# Side-chain swaps in a nanobody against a MutL domain

The target was a MutL C-terminal dimerisation domain-containing protein from a Deltaproteobacteria bacterium.

Target sequence: MLDWCFIDQCALHQLLLYETFIEAIQKKQVPAETFKAALLLELTPQESVMLEQHLEPISLSGFAVSPFGGNTFAVNSIPNFLIEDQVNKVISAILDRLALFRKGGHFEEIFRNIALTVAEFASIKPEQMLKIEEMECLLAQWETLGRSFILNAGYSVFS

Starting nanobody, numbered sequentially along the chain: QVQLVESGGGLVQAGGSLRLSCAASGAASGLEQMTWFRQAPGKEREFVAAVNLSDGSTTYLPSVKGRFTISRDNAKNTVYLQMSSLKPEDTAVYYCGGVMRDPDRKNRRLLYWGQGTQVTVSS

Folding the sequences together gives this model.
């Protein structure tokens, strides 16, 4: 199948990041970068309530976040898949996605939505040009995850 | 780099008082806010009090408002937390925090903090 189709590089990269991140959460081994000084994150009142309600699953996903006072939070670490410049946007996007849940959402569903958001922000963008080495690396990772890609369709390369 | 050193912690009986000090050194001239946090065993770190260094305004955790007073001595680059009417639930390690704008990315703020000082309130 793949030998006969154009590969959507963005979708493939997002899928690989998603699967890698979910596996890391399950193994309790999310690689995270700890900041020398914490980043202060200013949230809306609605975002603050949502973040406080989900501190545990967000913490287990590699975001070390703690209340700083008012609607401000201190971020001490983030998953290695992300860069510092993305922190505000990623956390806001996570909270927006989680706000669509009814009270009492299942923990696994919460982790899936966090992983989808992280994968979206950490993946290559349509305007990026992959070098040959990067494409080879992506395809090698694809072969490693081939079977689980079909079973964990948060998004699909073939859709 | 900013260095923050807390002092003044110790053991005190309920109803007693302590004064914590936080001395800022290094690249401290850029600090916009000085803050006190505390962390009790098995609990998350909790905001206690802050002072804005430009206008002197203060903010307090509701449970300590009226009992704790944050103040500063600009000449010594030092911030104090005067704690009165102490209760056993005030027992924690108290950390001093300093907030400054990131010199490399001016649209965000950074929080530095020290090693902490233990406060123990006995019943």
């Amino acid at each position: 199948m793949l030998d006969w189709c154009f590969i959507d590089q963005c979708a493939l990269h997002q899928l690989l990041l998603y699967e890698t991140f979910i596996e890391a959460i399950q193994k309790k081994q999310v690689p995270a970068e700890t900041f020398k000084a914490a980043l202060l994150l200013e949230l809306t009142p609605q975002e603050s309530v949502m973040l406080e309600q989900h501190l545990e699953p967000i913490s287990l996903s590699g975001f070390a976040v703690s209340p700083f006072g008012g609607n401000t939070f201190a971020v001490n670490s983030i998953p290695n898949f992300l860069i510092e410049d993305q922190v505000n946007k990623v956390i806001s996007a996570i909270l927006d996605r989680l706000a669509l849940f009814r009270k009492g959402g299942h923990f696994e569903e919460i982790f899936r939505n966090i992983a989808l958001t992280v994968a979206e922000f950490a993946s290559i963008k349509p305007e990026q040009m992959l070098k040959i080495e990067e494409m080879e690396c992506l395809l090698a990772q694809w072969e490693t995850l081939g079977r689980s890609f079909i079973l964990n369709a948060g998004y699909s390369v073939f859709s | 780099q900013v260095q923050l050193v807390e002092s003044g912690g110790g053991l005190v009986q309920a109803g007693g008082s302590l004064r914590l000090s936080c001395a800022a050194s290094g690249a401290a001239s850029g600090l916009e806010q000085m803050t006190w946090f505390r962390q009790a065993p098995g609990k998350e770190r909790e905001f206690v009090a802050a002072v804005n260094l430009s206008d002197g305004s203060t903010t307090y955790l509701p449970s300590v408002k009226g009992r704790f007073t944050i103040s500063r001595d600009n000449a010594k680059n030092t911030v104090y937390l005067q704690m009165s009417s102490l209760k056993p639930e005030d027992t924690a390690v108290y950390y001093c925090g300093g907030v400054m704008r990131d010199p490399d990315r001016k649209n965000r703020r950074l929080l530095y903090w020290g090693q902490g000082t233990q406060v123990t309130v006995s019943s």

Every structure here was predicted, and every effect on binding was computed from those models rather than measured.

## Design 1: V99L and L110F

Both swaps fell in the binder's CDR3, where V99 rested against target L40 and F68, and L110 against target L39.

Following V99L and L110F, predicted binding was far worse than for the starting nanobody, which remained the incumbent. The variant had no reliable binding pose. Larger side chains may have crowded this hydrophobic patch, but neither swap could be blamed individually.

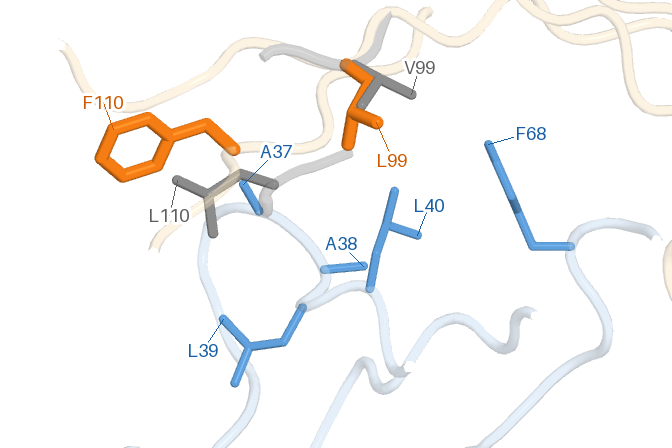
L110F and V99L laid onto the earlier pose near target A37, A38, L39, L40 and F68, with old side chains gray, new ones orange and target residues blue. These views use one predicted model apiece and draw its polar contacts as dashes; the text follows the consensus of the predictions, so the two can differ.

## Design 2: G30I and M100R

Neither G30 in the binder's CDR1 nor M100 in CDR3 had a consistent contact with the target.

Placed in the incumbent, the pair shifted predicted binding favorably and was carried forward. The new side chains made no lasting target contact either. Elsewhere, framework W113 gained a hydrogen bond to target N76, and binder L110 lost touch with target L39. An indirect effect on loop shape was possible, but the contacts gave no clear explanation.

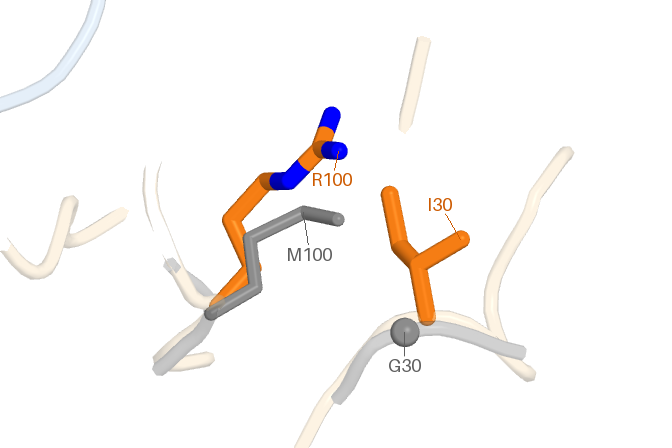
G30I and M100R, with no target residue near enough to draw.

## Design 3: R108L

In CDR3, R108 lay against target L39 and E84 and formed a salt bridge with the latter.

Applied to this binder, R108L was predicted to be detrimental, and it was dropped. Leucine still met target L39 but no longer contacted E84. Arginine can serve a hydrophobic neighbor with its stem and an acidic one with its tip, so losing the second role probably accounted for the decline.

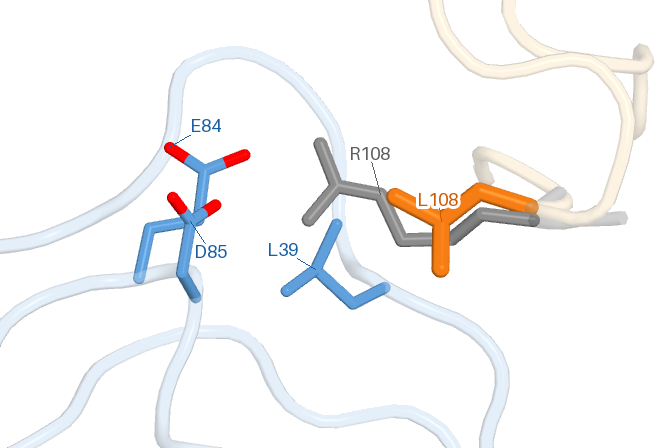
R108L beside target L39, E84 and D85.

## Design 4: N107D

N107, also in CDR3, had no persistent contact with the target.

With N107D, the target was predicted to be bound better than by the incumbent, so the swap stayed. D107 did not settle against the target either. Binder L110 regained target L39, while binder T35 lost target F68 and binder F47 lost both F68 and G69. The added negative charge might have steadied this arginine-rich loop, though the mixed contact changes left the cause open.

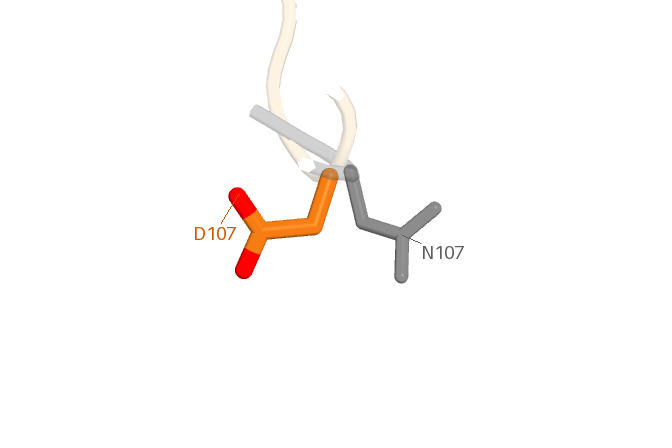
N107D, with no target residue within drawing range.

## Design 5: R105L and L110F

In the incumbent's CDR3, R105 only grazed target D85, and L110 leaned on target L39.

Together these swaps moved predicted binding sharply in the unfavorable direction and were discarded. No dependable pose emerged. L110F had now appeared in two such variants, which made it a suspect, but removing a positive charge near target D85 could also have mattered.

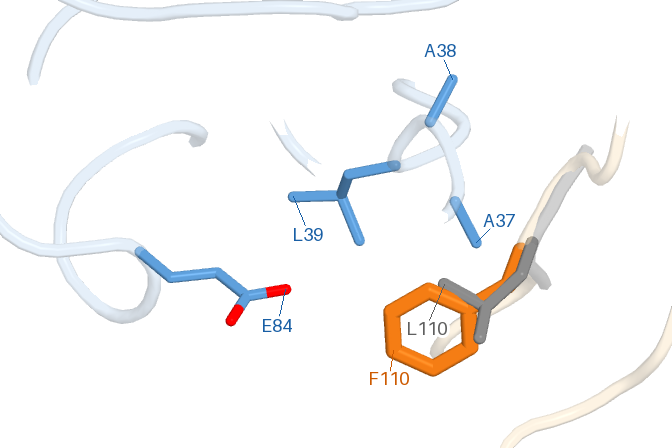
L110F among target A37, A38, L39 and E84.

## Design 6: Q33V and Y112F

The binder's Q33, in CDR1, brushed target F68, while Y112 in CDR3 sat against target A37.

This combination was predicted to harm binding relative to the incumbent and was not kept. F112 preserved the contact with target A37, V33 had no stable partner, and framework F47 recovered target F68. Valine may have been too short to reach that ring, although the missing tyrosine hydroxyl could not be ruled out.

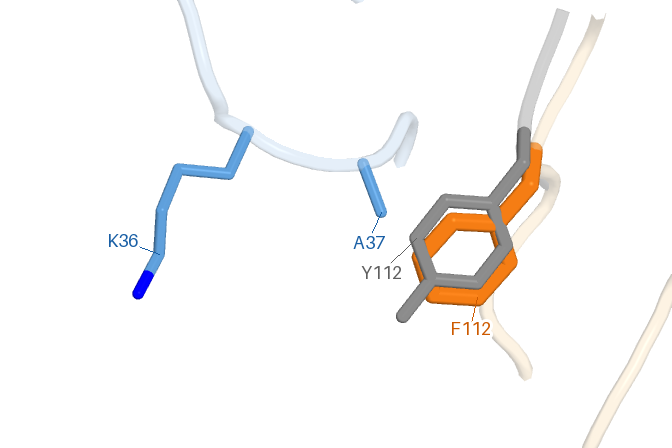
Y112F next to target K36 and A37.

## Design 7: R105K and R109K

Binder R105 was at the edge of contact with target D85. Binder R109 lay along target L40, shared a backbone hydrogen bond with it, and formed a salt bridge with target E42.

After both lysine swaps, modelled binding was worse than the incumbent's, and the arginines stayed. K105 formed a salt bridge with target D85. K109 kept both interactions with target L40 but lost E42. That loss may have outweighed the gain, since lysine preserves the charge but lacks arginine's reach and broad hydrogen-bonding head.

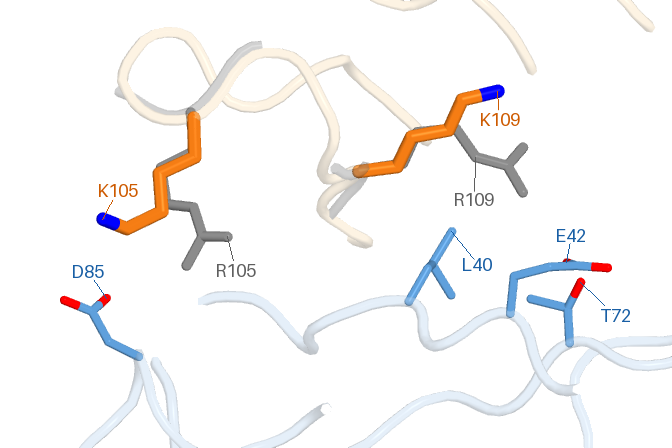
R109K and R105K with target L40, E42, T72 and D85.

## Design 8: Q33M and L111A

Binder Q33 made only glancing contact with target F68. In CDR3, L111 nestled against target L40 and F68, and its backbone hydrogen-bonded to the backbone of target A38.

Introduced into the incumbent, the swaps improved predicted binding, and both were kept. The pose shifted. M33 settled against target F68, binder T35 and F47 returned to that ring, and F47 also regained target G69. A111 just skimmed target A37.

CDR3 now lined up with the target one residue out of its earlier register. Binder R108 gave up target E84 and took over from R109 the backbone bond to L40 and the salt bridge to E42. Binder R109 paired with target E84 instead, and L110 inherited the backbone bond to A38. Binder D107 reached target L39, and a like-charge approach between binder D102 and target E84 disappeared.

Shrinking residue 111 plausibly let the loop slide, while flexible, nonpolar methionine suited the aromatic ring. Neither swap was tested alone, so the credit belonged to the pair.

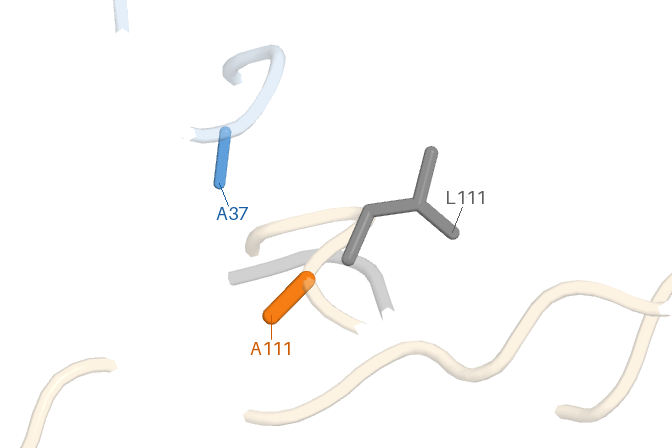
L111A near target A37, with the old binder laid onto the new pose.

## Design 9: L110M

Binder L110 now shared a backbone hydrogen bond with target A38.

L110M was predicted to be strongly detrimental against the new incumbent and was rejected. The model could not place the binder convincingly. Methionine can make the same backbone bond, so that contact did not explain the result. Leucine's shape may have helped hold the loop in position.

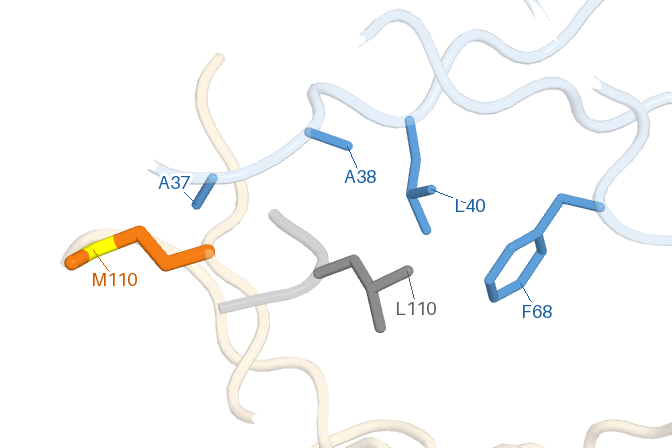
L110M laid onto the earlier pose, with target A37, A38, L40 and F68.

## Design 10: L110I and A111V

These CDR3 neighbors faced a target loop, with L110 bonded to the backbone of target A38 and A111 lightly touching target A37.

With both swaps, the target was expected to be bound far less well, and the incumbent stood. There was no trustworthy pose. Both new residues branch next to the backbone, which might have been awkward in this stretch, but their effects could not be separated.

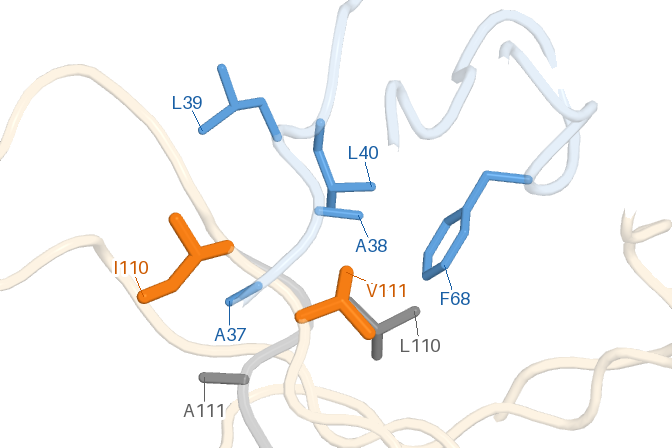
A111V and L110I alongside target A37, A38, L39, L40 and F68.

## Design 11: V99I

In the incumbent, binder V99 pressed against L40 on a target strand.

V99I shifted predicted binding very unfavorably and was set aside. No well-defined pose remained, even though isoleucine adds only a methylene group. This suggested a snug fit with little spare room, consistent with the earlier variant carrying V99L.

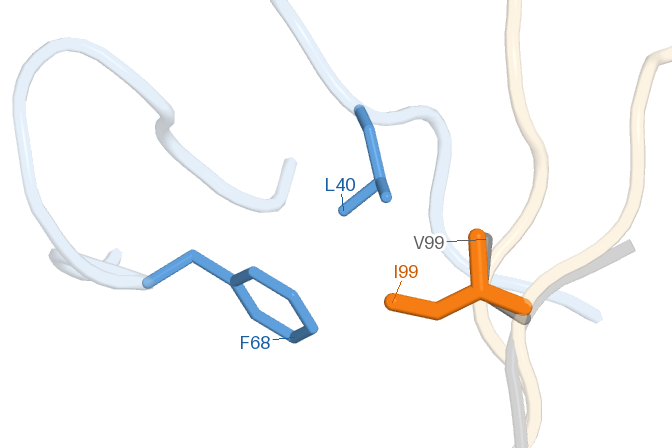
V99I beside target L40 and F68.

## Design 12: R105A

In the current pose, binder R105 formed a salt bridge with D85 on a target helix.

Applied to the incumbent, R105A was predicted to be highly damaging and went no further. The binder had no credible placement. Alanine cannot pair with aspartate, so the bridge was probably an important anchor. That reading also fitted the earlier variants, where lysine could reach target D85 and the leucine-bearing design found no stable pose.

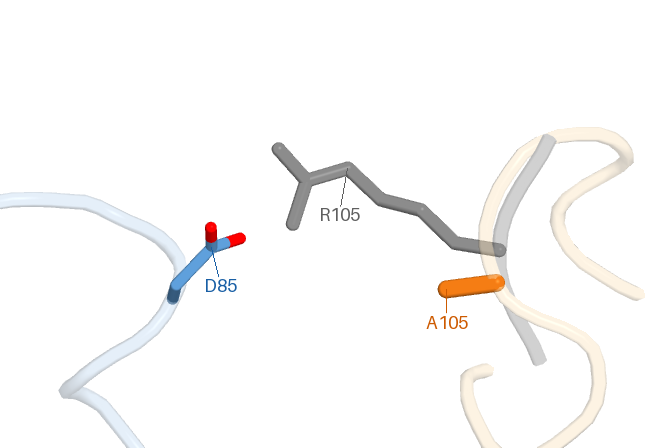
R105A opposite target D85.

## Design 13: R108Q

Binder R108 ran along target L40, paired with its backbone, and formed a salt bridge with target E42.

Following R108Q, predicted binding fell far below the incumbent's, so arginine was retained. The pose moved, and Q108 met target L39 and hydrogen-bonded to the backbone of L40, with no bridge to E42. Binder R109 resumed backbone pairing with target L40, binder L110 met target A37 and L39, and binder M33, T35 and F47 all left target F68. A neutral amide apparently could not hold the arrangement that the charged side chain had supported.

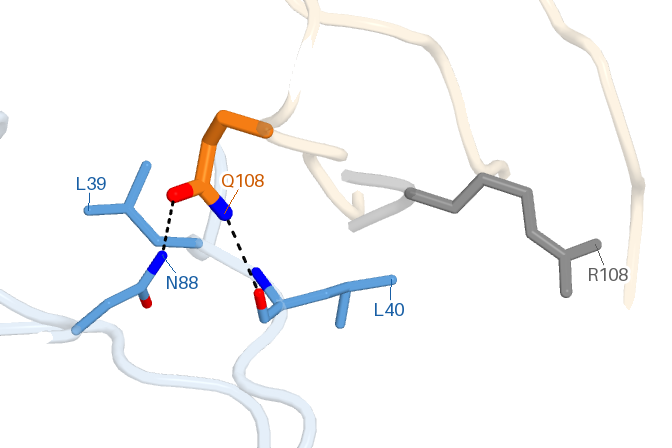
R108Q with target L39, L40 and N88, the old binder laid onto the new pose.

## Design 14: R109D and A111L

Binder R109 rested on target A37 and L39, hydrogen-bonded to the A37 backbone, and formed a salt bridge with target E84. Binder A111 had only a faint contact with target A37.

Placed in the incumbent, this pair caused a large unfavorable shift in predicted binding and was abandoned. CDR3 slid back to its earlier register. D109 lay against target L40 and paired with its backbone, while L111 recovered the backbone bond to target A38 and contacts with A38, L40 and F68. Binder R108 lost its backbone bond to target L40, and binder D102 again approached target E84.

The restored leucine may have pulled the loop back, and aspartate could not form a salt bridge with either target glutamate. Either change could have driven the decline.

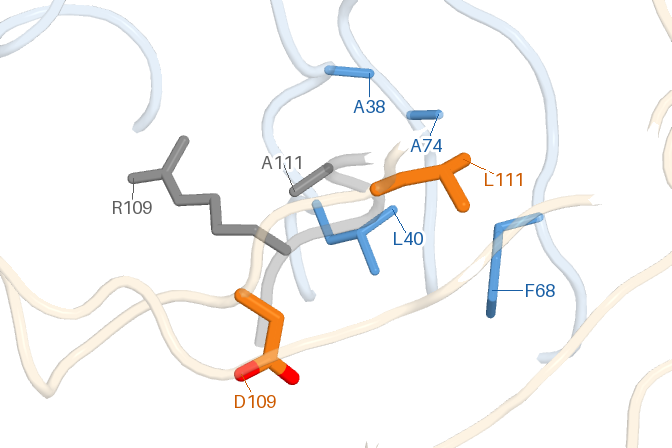
R109D and A111L with target A38, L40, F68 and A74, the old binder laid onto the new pose.

## Design 15: R108V

This swap again replaced the binder arginine that engaged target L40 and E42.

R108V was predicted to be severely detrimental and was not adopted. In a shifted pose, V108 scarcely reached target L39. Binder R109 moved to target L40 and E42 and lost its bond to the A37 backbone, while binder M33 left target F68. As with leucine and glutamine, the likely problem was the absence of a long, positive side chain at 108.

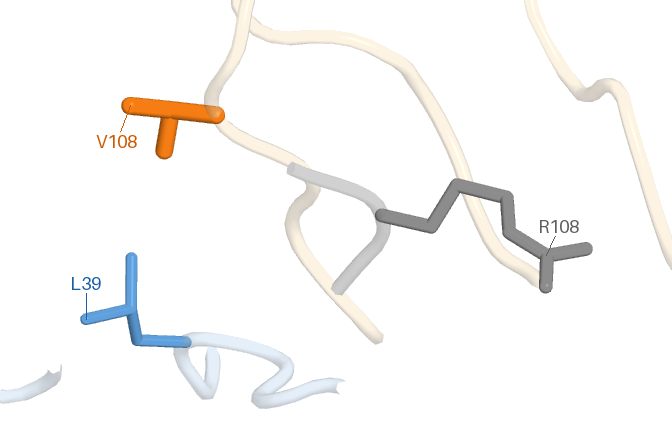
R108V near target L39, with the old binder laid onto the new pose.

## Design 16: T59R and V99F

T59 in the binder's CDR2 touched target G69, and V99 in CDR3 touched target L40.

After these swaps, computed binding was far worse than the incumbent's, and both were dropped. No convincing pose was found. Phenylalanine probably overfilled a position where even isoleucine had fared poorly, though a bulky arginine beside the target's glycine could have contributed too.

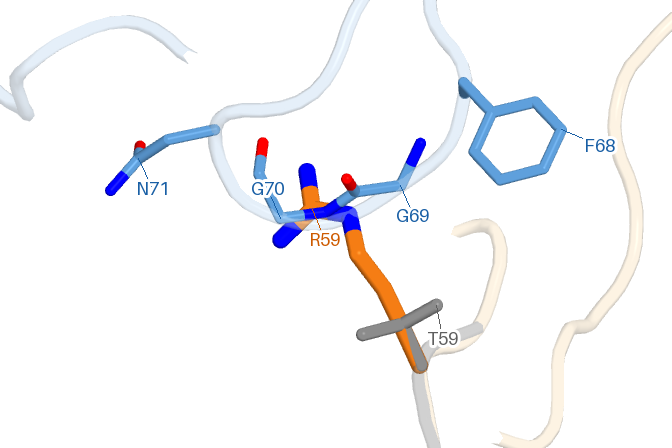
T59R laid onto the earlier pose, near target F68, G69, G70 and N71.

## Design 17: D107N and R108T

Binder D107 sat against target L39, and binder R108 held target L40 and E42. D107N restored the starting residue.

The two swaps turned predicted binding sharply downward, leaving the incumbent unchanged. The pose could not be established with confidence. Losing R108 was a plausible cause, given the other swaps there, but the share due to D107N was unknown.

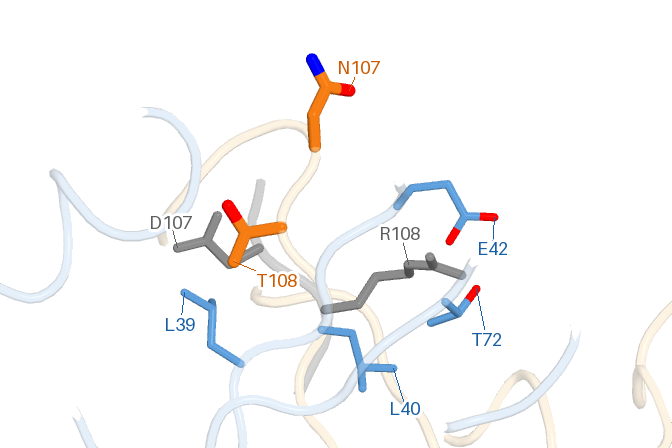
R108T and D107N with target L39, L40, E42 and T72.

## The final design

The best overall was design 8, carrying G30I, Q33M, M100R, N107D and L111A. It was predicted to bind far better than the starting nanobody, with moderate confidence in the modelled interface.

Final sequence: QVQLVESGGGLVQAGGSLRLSCAASGAASILEMMTWFRQAPGKEREFVAAVNLSDGSTTYLPSVKGRFTISRDNAKNTVYLQMSSLKPEDTAVYYCGGVRRDPDRKDRRLAYWGQGTQVTVSS

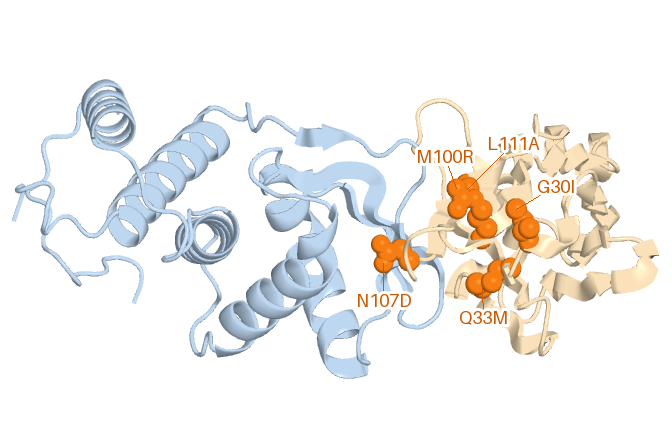
The whole final complex, with the target pale blue, the binder pale orange and side chains that differ from the start as orange spheres.

## What this target wanted from a binder

The predictions favored a CDR3 lying along target A37 to L40, with backbone hydrogen bonds from binder R108 to target L40 and from binder L110 to target A38. Long, positive side chains suited the surrounding acids: binder R105 paired with target D85, R108 with E42, and R109 with E84. The evidence was firmest at 105 and 108, where single swaps removed the charge.

The hydrophobic surface appeared to need a precise fit. The models favored compact valine at binder position 99 against target L40, and leucine at 110. Target F68 was covered by binder M33, T35, F37 and F47, with F47 and T59 meeting target G69. Methionine at 33 and small alanine at 111 were favored as a pair. The binder's D107 and the I30/R100 pair were also preferred, for less clear reasons.

The predictions argued against neutralizing or reversing the interface arginines, trading R105 and R109 together for lysine, enlarging residue 99, or replacing L110 even with a similar hydrophobic residue. Both designs that enlarged A111 again also fared poorly, although each carried a second swap.